Scientist: A glutamate on a helix of our target, L-rhamnose mutarotase, has a nanobody's arginine, tyrosine and tryptophan gathered around it.

The target sequence is: MRVALHTKVRADRVAEYEAAHREVPAELTAAIRAAGASSWTIWRSGTDLFHVLECEDYARLLAELEQLPVNVAWQARMAESLDVVHDYSGAGADAGLPLVWELP

The starting nanobody is: ELQLVESGGGLVQAGGSLTVSCAASGFTVSDYIMGWSRQAPGKERELVAAINPSGMTAYADTVKGRFTISRDNAKNTLYLQMNSLKPEDTAMYYCAAYIGERRGGLYAASDYWGQGTQVTVSG

Predicted structure:
């Protein structure tokens, strides 16, 4: 399934946010793939962040990541930079953007 | 009003132990990711330990096996038990709460910090 997300970075934390994503822990990326994600791309426009991810089951992906120490640390670190937080603990399963149109 | 108040810092000899505490008010510590970060003079602030609402914990590699984060929900208090302290652990220790709404859609999130408590390890 394809999921689109909108999050926001704080205006004074853009550099920190981008630097953190150049050093995403390998353990975290492996766990994201093991939990059924095949891709996850983040685009930035000013303070707006747009995610597109492909996964087997987004609610299960979030539930599996919540149980991982590496993700607990990552979410704490991201919360220091984000202005709008996507909750990966399961409650955010309905946080995806509605699809408007897709090229047939 | 959201407040975080750290206490329990002090001077300790290398190899010793210390527990720092963070009393929270205005929110429930078990509802959010809570953490301890430290900052030594001239260095960047470093996340030391974190705990999520489900009770899953995470630690920096530099403190794994020596430090334990915990919470007492009845006292609305976060703890950091520090064992086998080293001079390199000398820093100001800050309690943090990462507060945001867990509903779908967009929600503003905030990190809240205490004033810090100084831990000095002599050796």
């Amino acid at each position: 399934m394809r999921v689109a997300l909108h999050t926001k970075v704080r205006a004074d934390r853009v550099a920190e946010y981008e630097a953190a994503h150049r050093e995403v822990p390998a353990e975290l990326t492996a766990a994201i793939r093991a939990a059924g994600a095949s891709s996850w791309t983040i685009w930035r426009s000013g303070t707006d962040l747009f995610h597109v991810l492909e996964c087997e089951d987004y609610a299960r992906l979030l539930a599996e990541l919540e149980q991982l120490p590496v993700n607990v640390a990552w979410q704490a670190r991201m919360a220091e930079s984000l202005d709008v937080v996507h909750d990966y603990s399961g409650a955010g399963a309905d946080a995806g953007l509605p699809l408007v149109w897709e090229l047939p | 009003e959201l407040q975080l108040v750290e206490s329990g810092g002090g001077l300790v000899q290398a190899g010793g132990s210390l527990t720092v505490s963070c009393a929270a008010s205005g929110f429930t510590v078990s509802d959010y990711i809570m953490g301890w970060s430290r900052q030594a003079p001239g260095k960047e602030r470093e996340l030391v330990a974190a705990i999520n609402p489900s009770g899953m914990t995470a630690y920096a590699d530099t403190v794994k096996g020596r430090f334990t984060i915990s919470r007492d929900n009845a006292k609305n208090t976060l703890y950091l038990q520090m064992n086998s302290l080293k001079p390199e652990d000398t820093a100001m220790y800050y309690c943090a709460a990462y507060i945001g709404e867990r509903r779908g859609g967009l929600y503003a999130a905030s990190d809240y910090w205490g004033q810090g408590t100084q831990v000095t390890v002599s050796g």

How do they fit together?

Colleague: All the structures and binding effects we discuss are predicted by computation, and none is measured. Numbering runs sequentially along each chain, not by an antibody scheme. Your glutamate is Glu80, met by the binder's Arg45, Tyr98 and Trp113. It ends a largely helical stretch beginning at Glu66, whose early part faces the binder's CDR2 loop. CDR3 reaches the target loop beyond it, around Asp83 and Val85.

Scientist: What does G104R do in CDR3?

Colleague: Predicted binding is about the same, so the start remains the running best. The glycine's backbone hydrogen bond to the target's Asp94 disappears, and arginine only grazes Ala95. That bond seems dispensable.

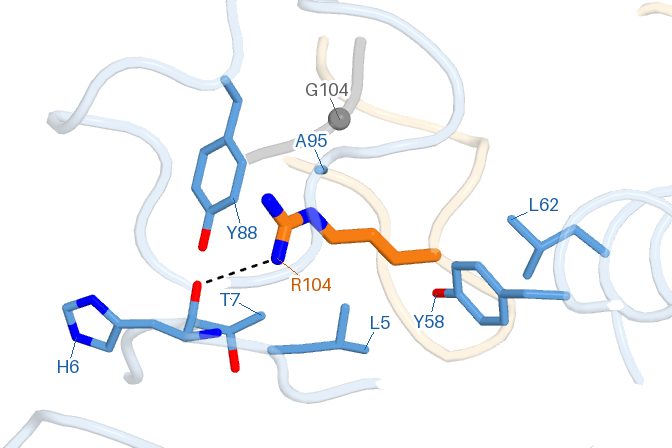
G104R near target Tyr88 and Ala95, with the old binder laid onto the new pose, the old residue gray, the new one orange and target residues blue. The close-ups each come from a single predicted structure, whose polar contacts are dashed; some don't hold up in repeat predictions, and the text doesn't count them.

Scientist: And S54F, in CDR2?

Colleague: That candidate ranks worse. Serine hydrogen-bonds to the target's Glu66, whereas the phenylalanine version has no reliable placement. Replacing a small hydroxyl with a bulky ring may be a poor trade beside a carboxylate.

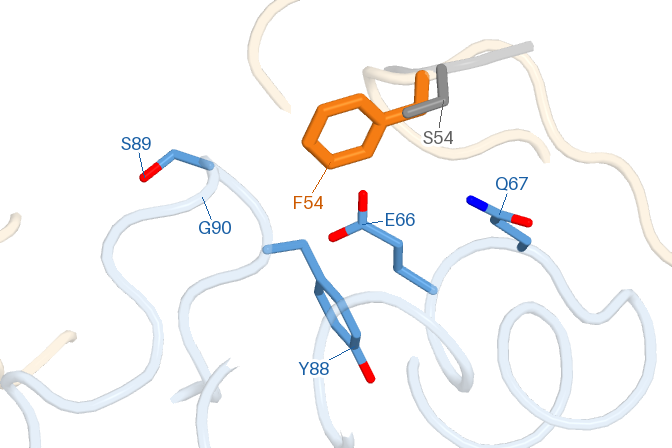
S54F, with target residues including Glu66 and Gln67.

Scientist: What about N52Y in the same loop?

Colleague: Predicted affinity falls. Asn52 hydrogen-bonds to the backbone of the target's Glu66 and rests against Val72. With tyrosine the complex is uncertain, so I can only infer that the ring cannot reproduce the short amide's fit.

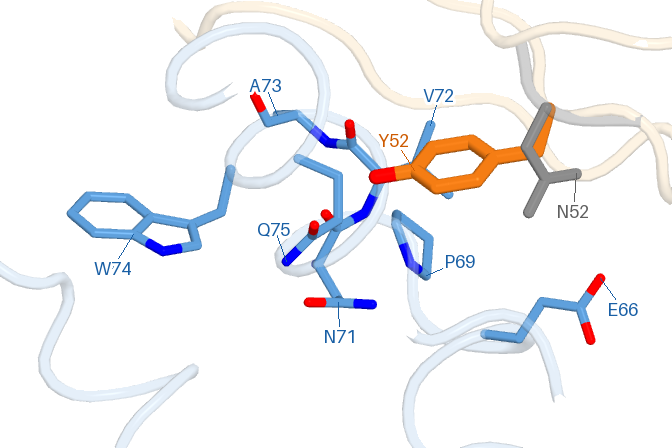
N52Y laid onto the earlier design's pose, near target Glu66, Pro69 and Val72.

Scientist: How does A58V fare, further along CDR2?

Colleague: It is inferior by the score. Alanine nestles against the target's Pro69, Val72 and Ala73. Valine's extra methyl groups may be awkward in this design, but there is no dependable structure to confirm crowding.

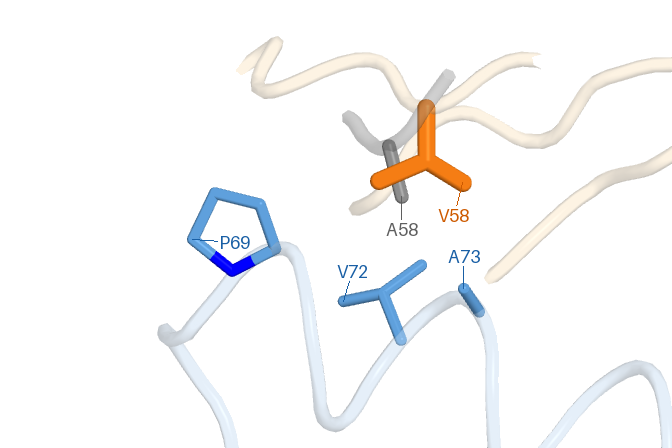
A58V beside target Pro69, Val72 and Ala73.

Scientist: Back in CDR3, what happens with L106G?

Colleague: The ranking hardly moves, and leucine stays. It only brushes the target's His6, while glycine is just within reach of Val84 and Val85. There appears to be little packing to lose here.

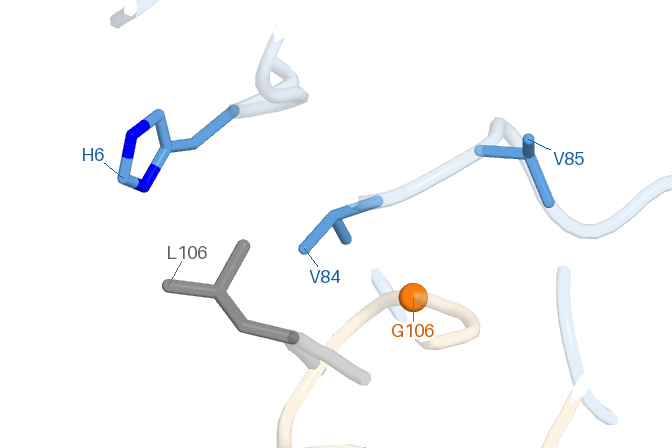
L106G with target His6, Val84 and Val85.

Scientist: And Y98L, at the base of CDR3?

Colleague: Predicted binding is weaker. Tyr98 lies against the target's Ala76, Ala79 and Glu80 and hydrogen-bonds to that glutamate. The leucine candidate cannot be placed with confidence. It probably misses both the broad ring, which suits a helix face of small alanines, and the hydrogen bond.

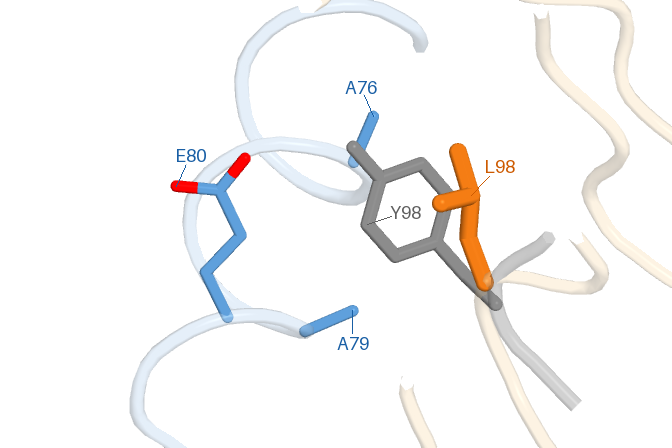
Y98L facing target Ala76, Ala79 and Glu80.

Scientist: What comes of M56I in CDR2?

Colleague: It ranks far better and becomes the running best. Both side chains lie against the target's Gln67, Pro69 and Val72, so the contacts alone don't explain the gain. Isoleucine branches at its beta carbon and is less flexible than methionine, so it may fit this patch while giving up less freedom.

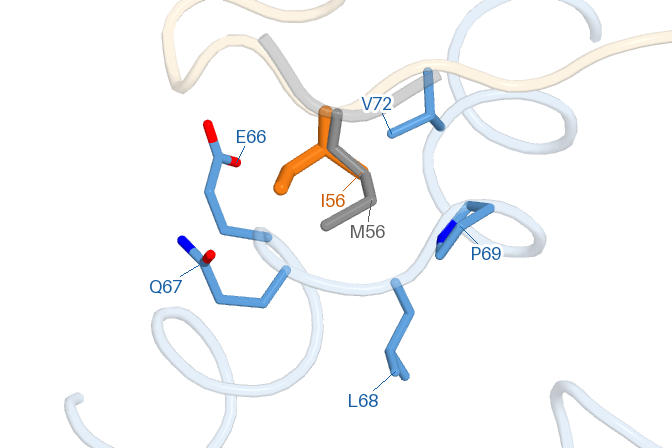
M56I against target Gln67, Pro69 and Val72.

Scientist: With Ile56 carried forward, what does I33K do in CDR1?

Colleague: Predicted affinity falls sharply. Ile33 leans on the target's Gln75, and no convincing arrangement emerges with lysine. A plausible cause is that compact nonpolar packing gives way to a charge that is costly to shield from water.

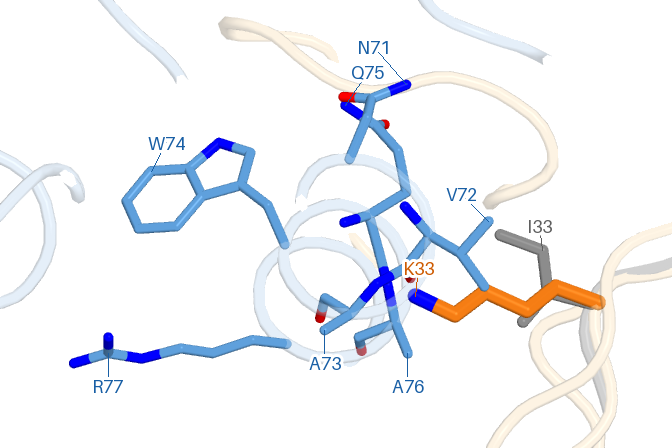
I33K laid onto the earlier design's pose, near target Val72, Gln75 and Ala76.

Scientist: How about A108Y in CDR3?

Colleague: Predicted binding is stronger, making this the running best. Alanine scarcely reaches the target's Leu82 and Asp83, whereas tyrosine settles against Val84. The binder also shifts, bringing its Leu106 onto the same valine. Covering that nonpolar side chain probably helps, though the ring's own contribution cannot be separated from the shift.

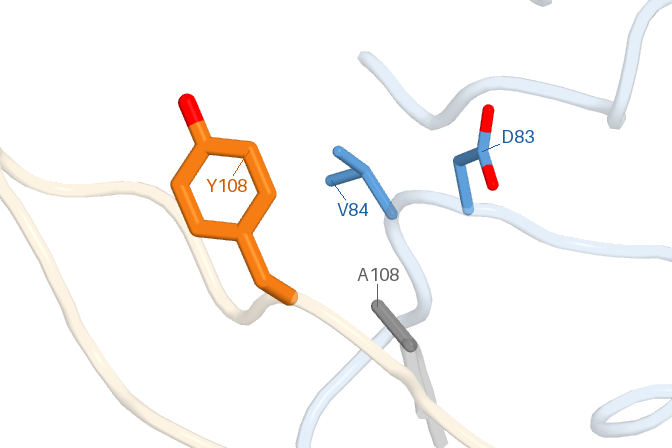
A108Y near target Asp83 and Val84, with the old binder laid onto the new pose.

Scientist: On top of M56I/A108Y, what does G100K do in CDR3?

Colleague: Predicted affinity rises, and the mutation joins the running best. Glycine has no consistent partner, while lysine lies against the target's Val85, presumably using its hydrocarbon stem. Meanwhile the binder's Arg102 loses a salt bridge to target Asp87, and its Ala109 loses contact with Val85. The new packing may outweigh those losses.

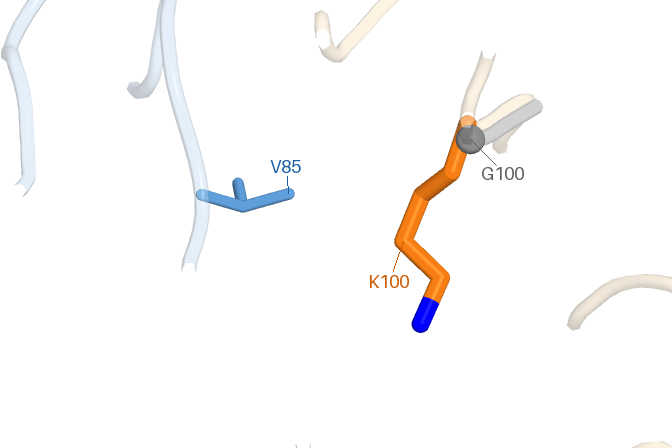
G100K beside target Val85.

Scientist: And Y107R, in that loop too?

Colleague: It comes out level by the score, so tyrosine is kept. Either residue makes a backbone-to-backbone hydrogen bond with the target's Val85 and rests on Val85 and Asp87. Arginine adds a salt bridge to Asp87 and a hydrogen bond to Ser89, but these may only repay the cost of displacing water.

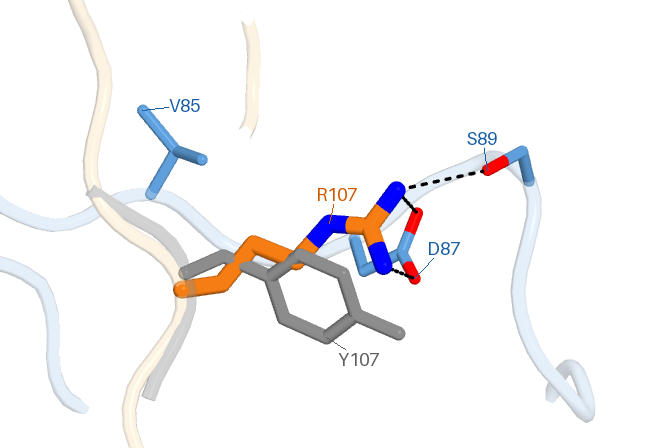
Y107R with target Val85, Asp87 and Ser89.

Scientist: What is the effect of I56D in CDR2?

Colleague: The candidate ranks worse. Aspartate keeps contact with the target's Gln67 but lets go of Pro69 and Val72, and it puts a negative charge near Glu66. Lost packing and repulsion probably both contribute.

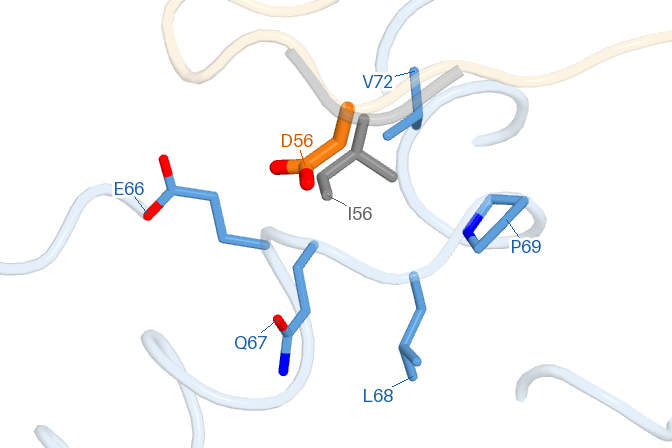
I56D near target Glu66, Gln67, Pro69 and Val72.

Scientist: And I56T?

Colleague: Predicted affinity is essentially unchanged, and isoleucine stays. Threonine preserves the packing against the target's Gln67, Pro69 and Val72 and adds a hydrogen bond to the Glu66 backbone. It is beta-branched like isoleucine, which suggests that shape matters more here than being wholly nonpolar.

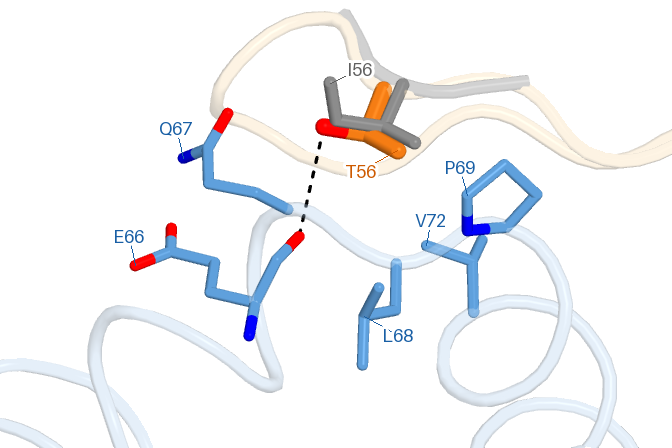
I56T alongside target Glu66, Gln67, Pro69 and Val72.

Scientist: Where does P53H, also in CDR2, rank?

Colleague: About even with the running best, so it is not adopted. Proline skims the target's Glu66, while histidine presses against it and forms a hydrogen bond. The added contact brings no evident advantage, perhaps because water already satisfies that glutamate well.

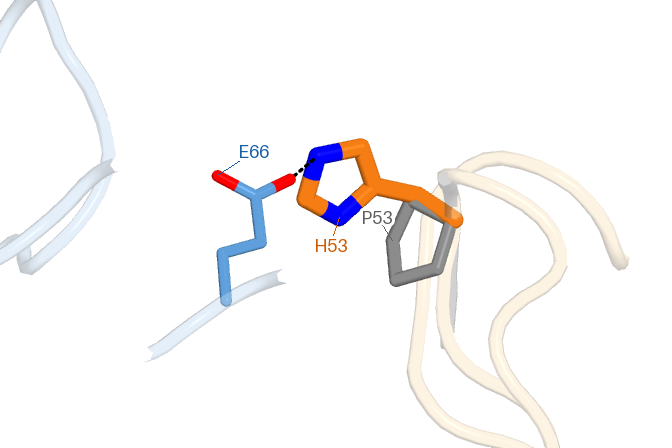
P53H next to target Glu66.

Scientist: What does S110M do in CDR3?

Colleague: Predicted binding holds steady. Serine and methionine alike make only glancing contact with the target's Arg10, so the longer nonpolar chain apparently finds nothing to cover. Serine remains.

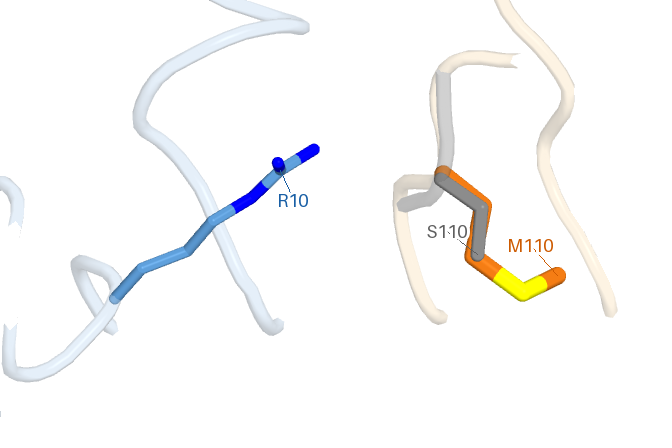
S110M near target Arg10.

Scientist: And S110D?

Colleague: It also ranks about the same and is set aside. A carboxylate could in principle pair with the target's Arg10, but aspartate, like serine, hardly reaches it. Having an opposite charge nearby does not guarantee a salt bridge.

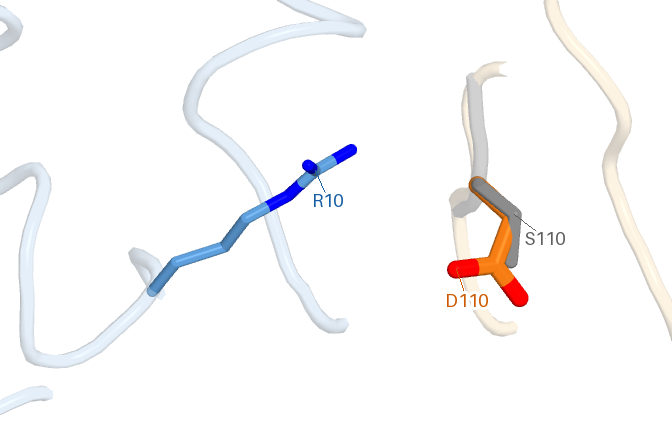
S110D near target Arg10.

Scientist: What does the CDR2 mutation A58V do on the present running best?

Colleague: This time there is no clear difference by the score, and alanine is retained. Valine sits against the same target residues, Pro69, Val72 and Ala73. Its earlier penalty seems to depend on context, though we can't tell which of the intervening mutations makes it tolerable.

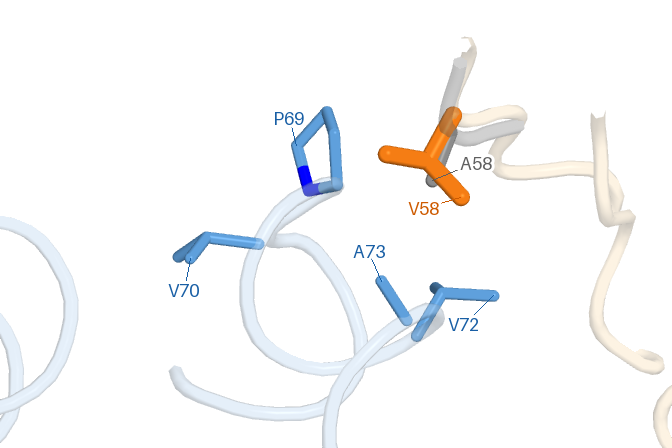
A58V with target Pro69, Val70, Val72 and Ala73.

Scientist: How does S54T compare, in the same loop?

Colleague: Predicted affinity is similar, so serine stays. Serine both hydrogen-bonds to the target's Glu66 and lies against it, while threonine only brushes Glu66 and Gln67. The bond therefore looks optional, and phenylalanine's earlier trouble more likely reflects its bulk or nonpolar character.

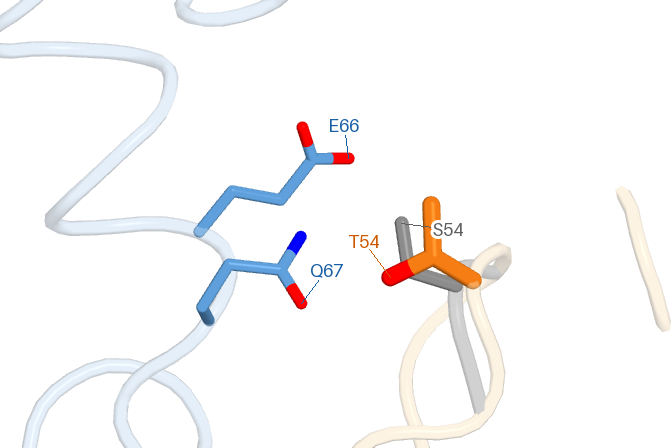
S54T beside target Glu66 and Gln67.

Scientist: What about I56P?

Colleague: Proline makes predicted binding weaker. Of isoleucine's target partners it keeps Gln67 and loses Pro69 and Val72, just as aspartate does. Seeing that loss without an added charge supports the importance of the packing, although proline may also distort CDR2.

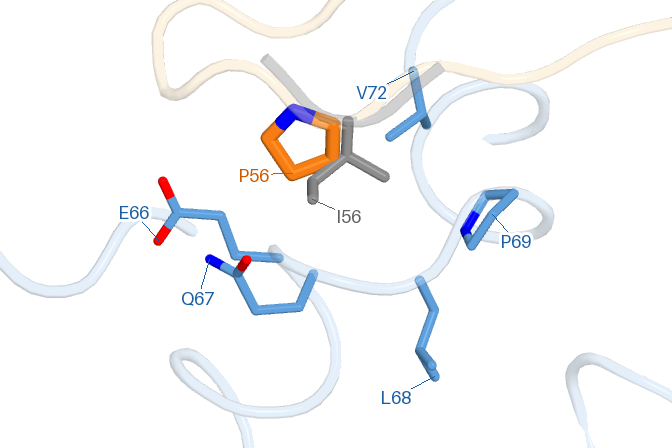
I56P near target Gln67, Pro69 and Val72.

Scientist: Which candidate stands highest overall?

Colleague: The one carrying M56I/G100K/A108Y. It ranks far better than the start, and its interface is predicted with confidence.

Its sequence is: ELQLVESGGGLVQAGGSLTVSCAASGFTVSDYIMGWSRQAPGKERELVAAINPSGITAYADTVKGRFTISRDNAKNTLYLQMNSLKPEDTAMYYCAAYIKERRGGLYYASDYWGQGTQVTVSG

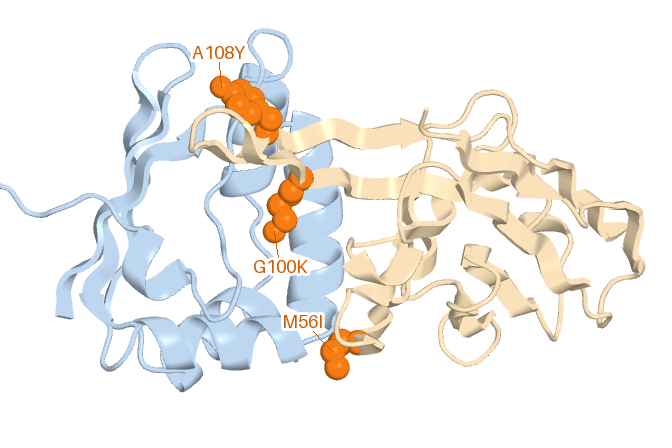
The whole final complex, with the target pale blue, the binder pale orange and the side chains of M56I/G100K/A108Y as orange spheres.

Scientist: So what does this target want from a binder?

Colleague: Along the helical stretch, the predictions favor close-fitting side chains. Binder position 56 does best with a beta-branched residue, isoleucine or threonine, covering the target's Pro69 and Val72, with Asn52 and a small residue at 58 alongside. The binder's nonpolar Ile33 suits Gln75, and its Tyr98 gives Glu80 both a ring and a hydrogen bond. Binder Arg45 and Trp113 also meet Glu80, and Asp111 pairs with target Arg10, though no candidate tests them.

On the target's loop, the predictions favor side chains large enough to reach the valines: Tyr108 on Val84 and Lys100 on Val85. These accompany backbone hydrogen bonds from binder positions 107 and 109 to Val85 and Asp83, respectively.

They disfavor bulky aromatics at binder positions 52 and 54, lysine at 33, leucine at 98, and aspartate or proline at 56. Extra polar contacts from 53 or 107 leave predicted binding about where it is, so shape and packing appear to be the better guide.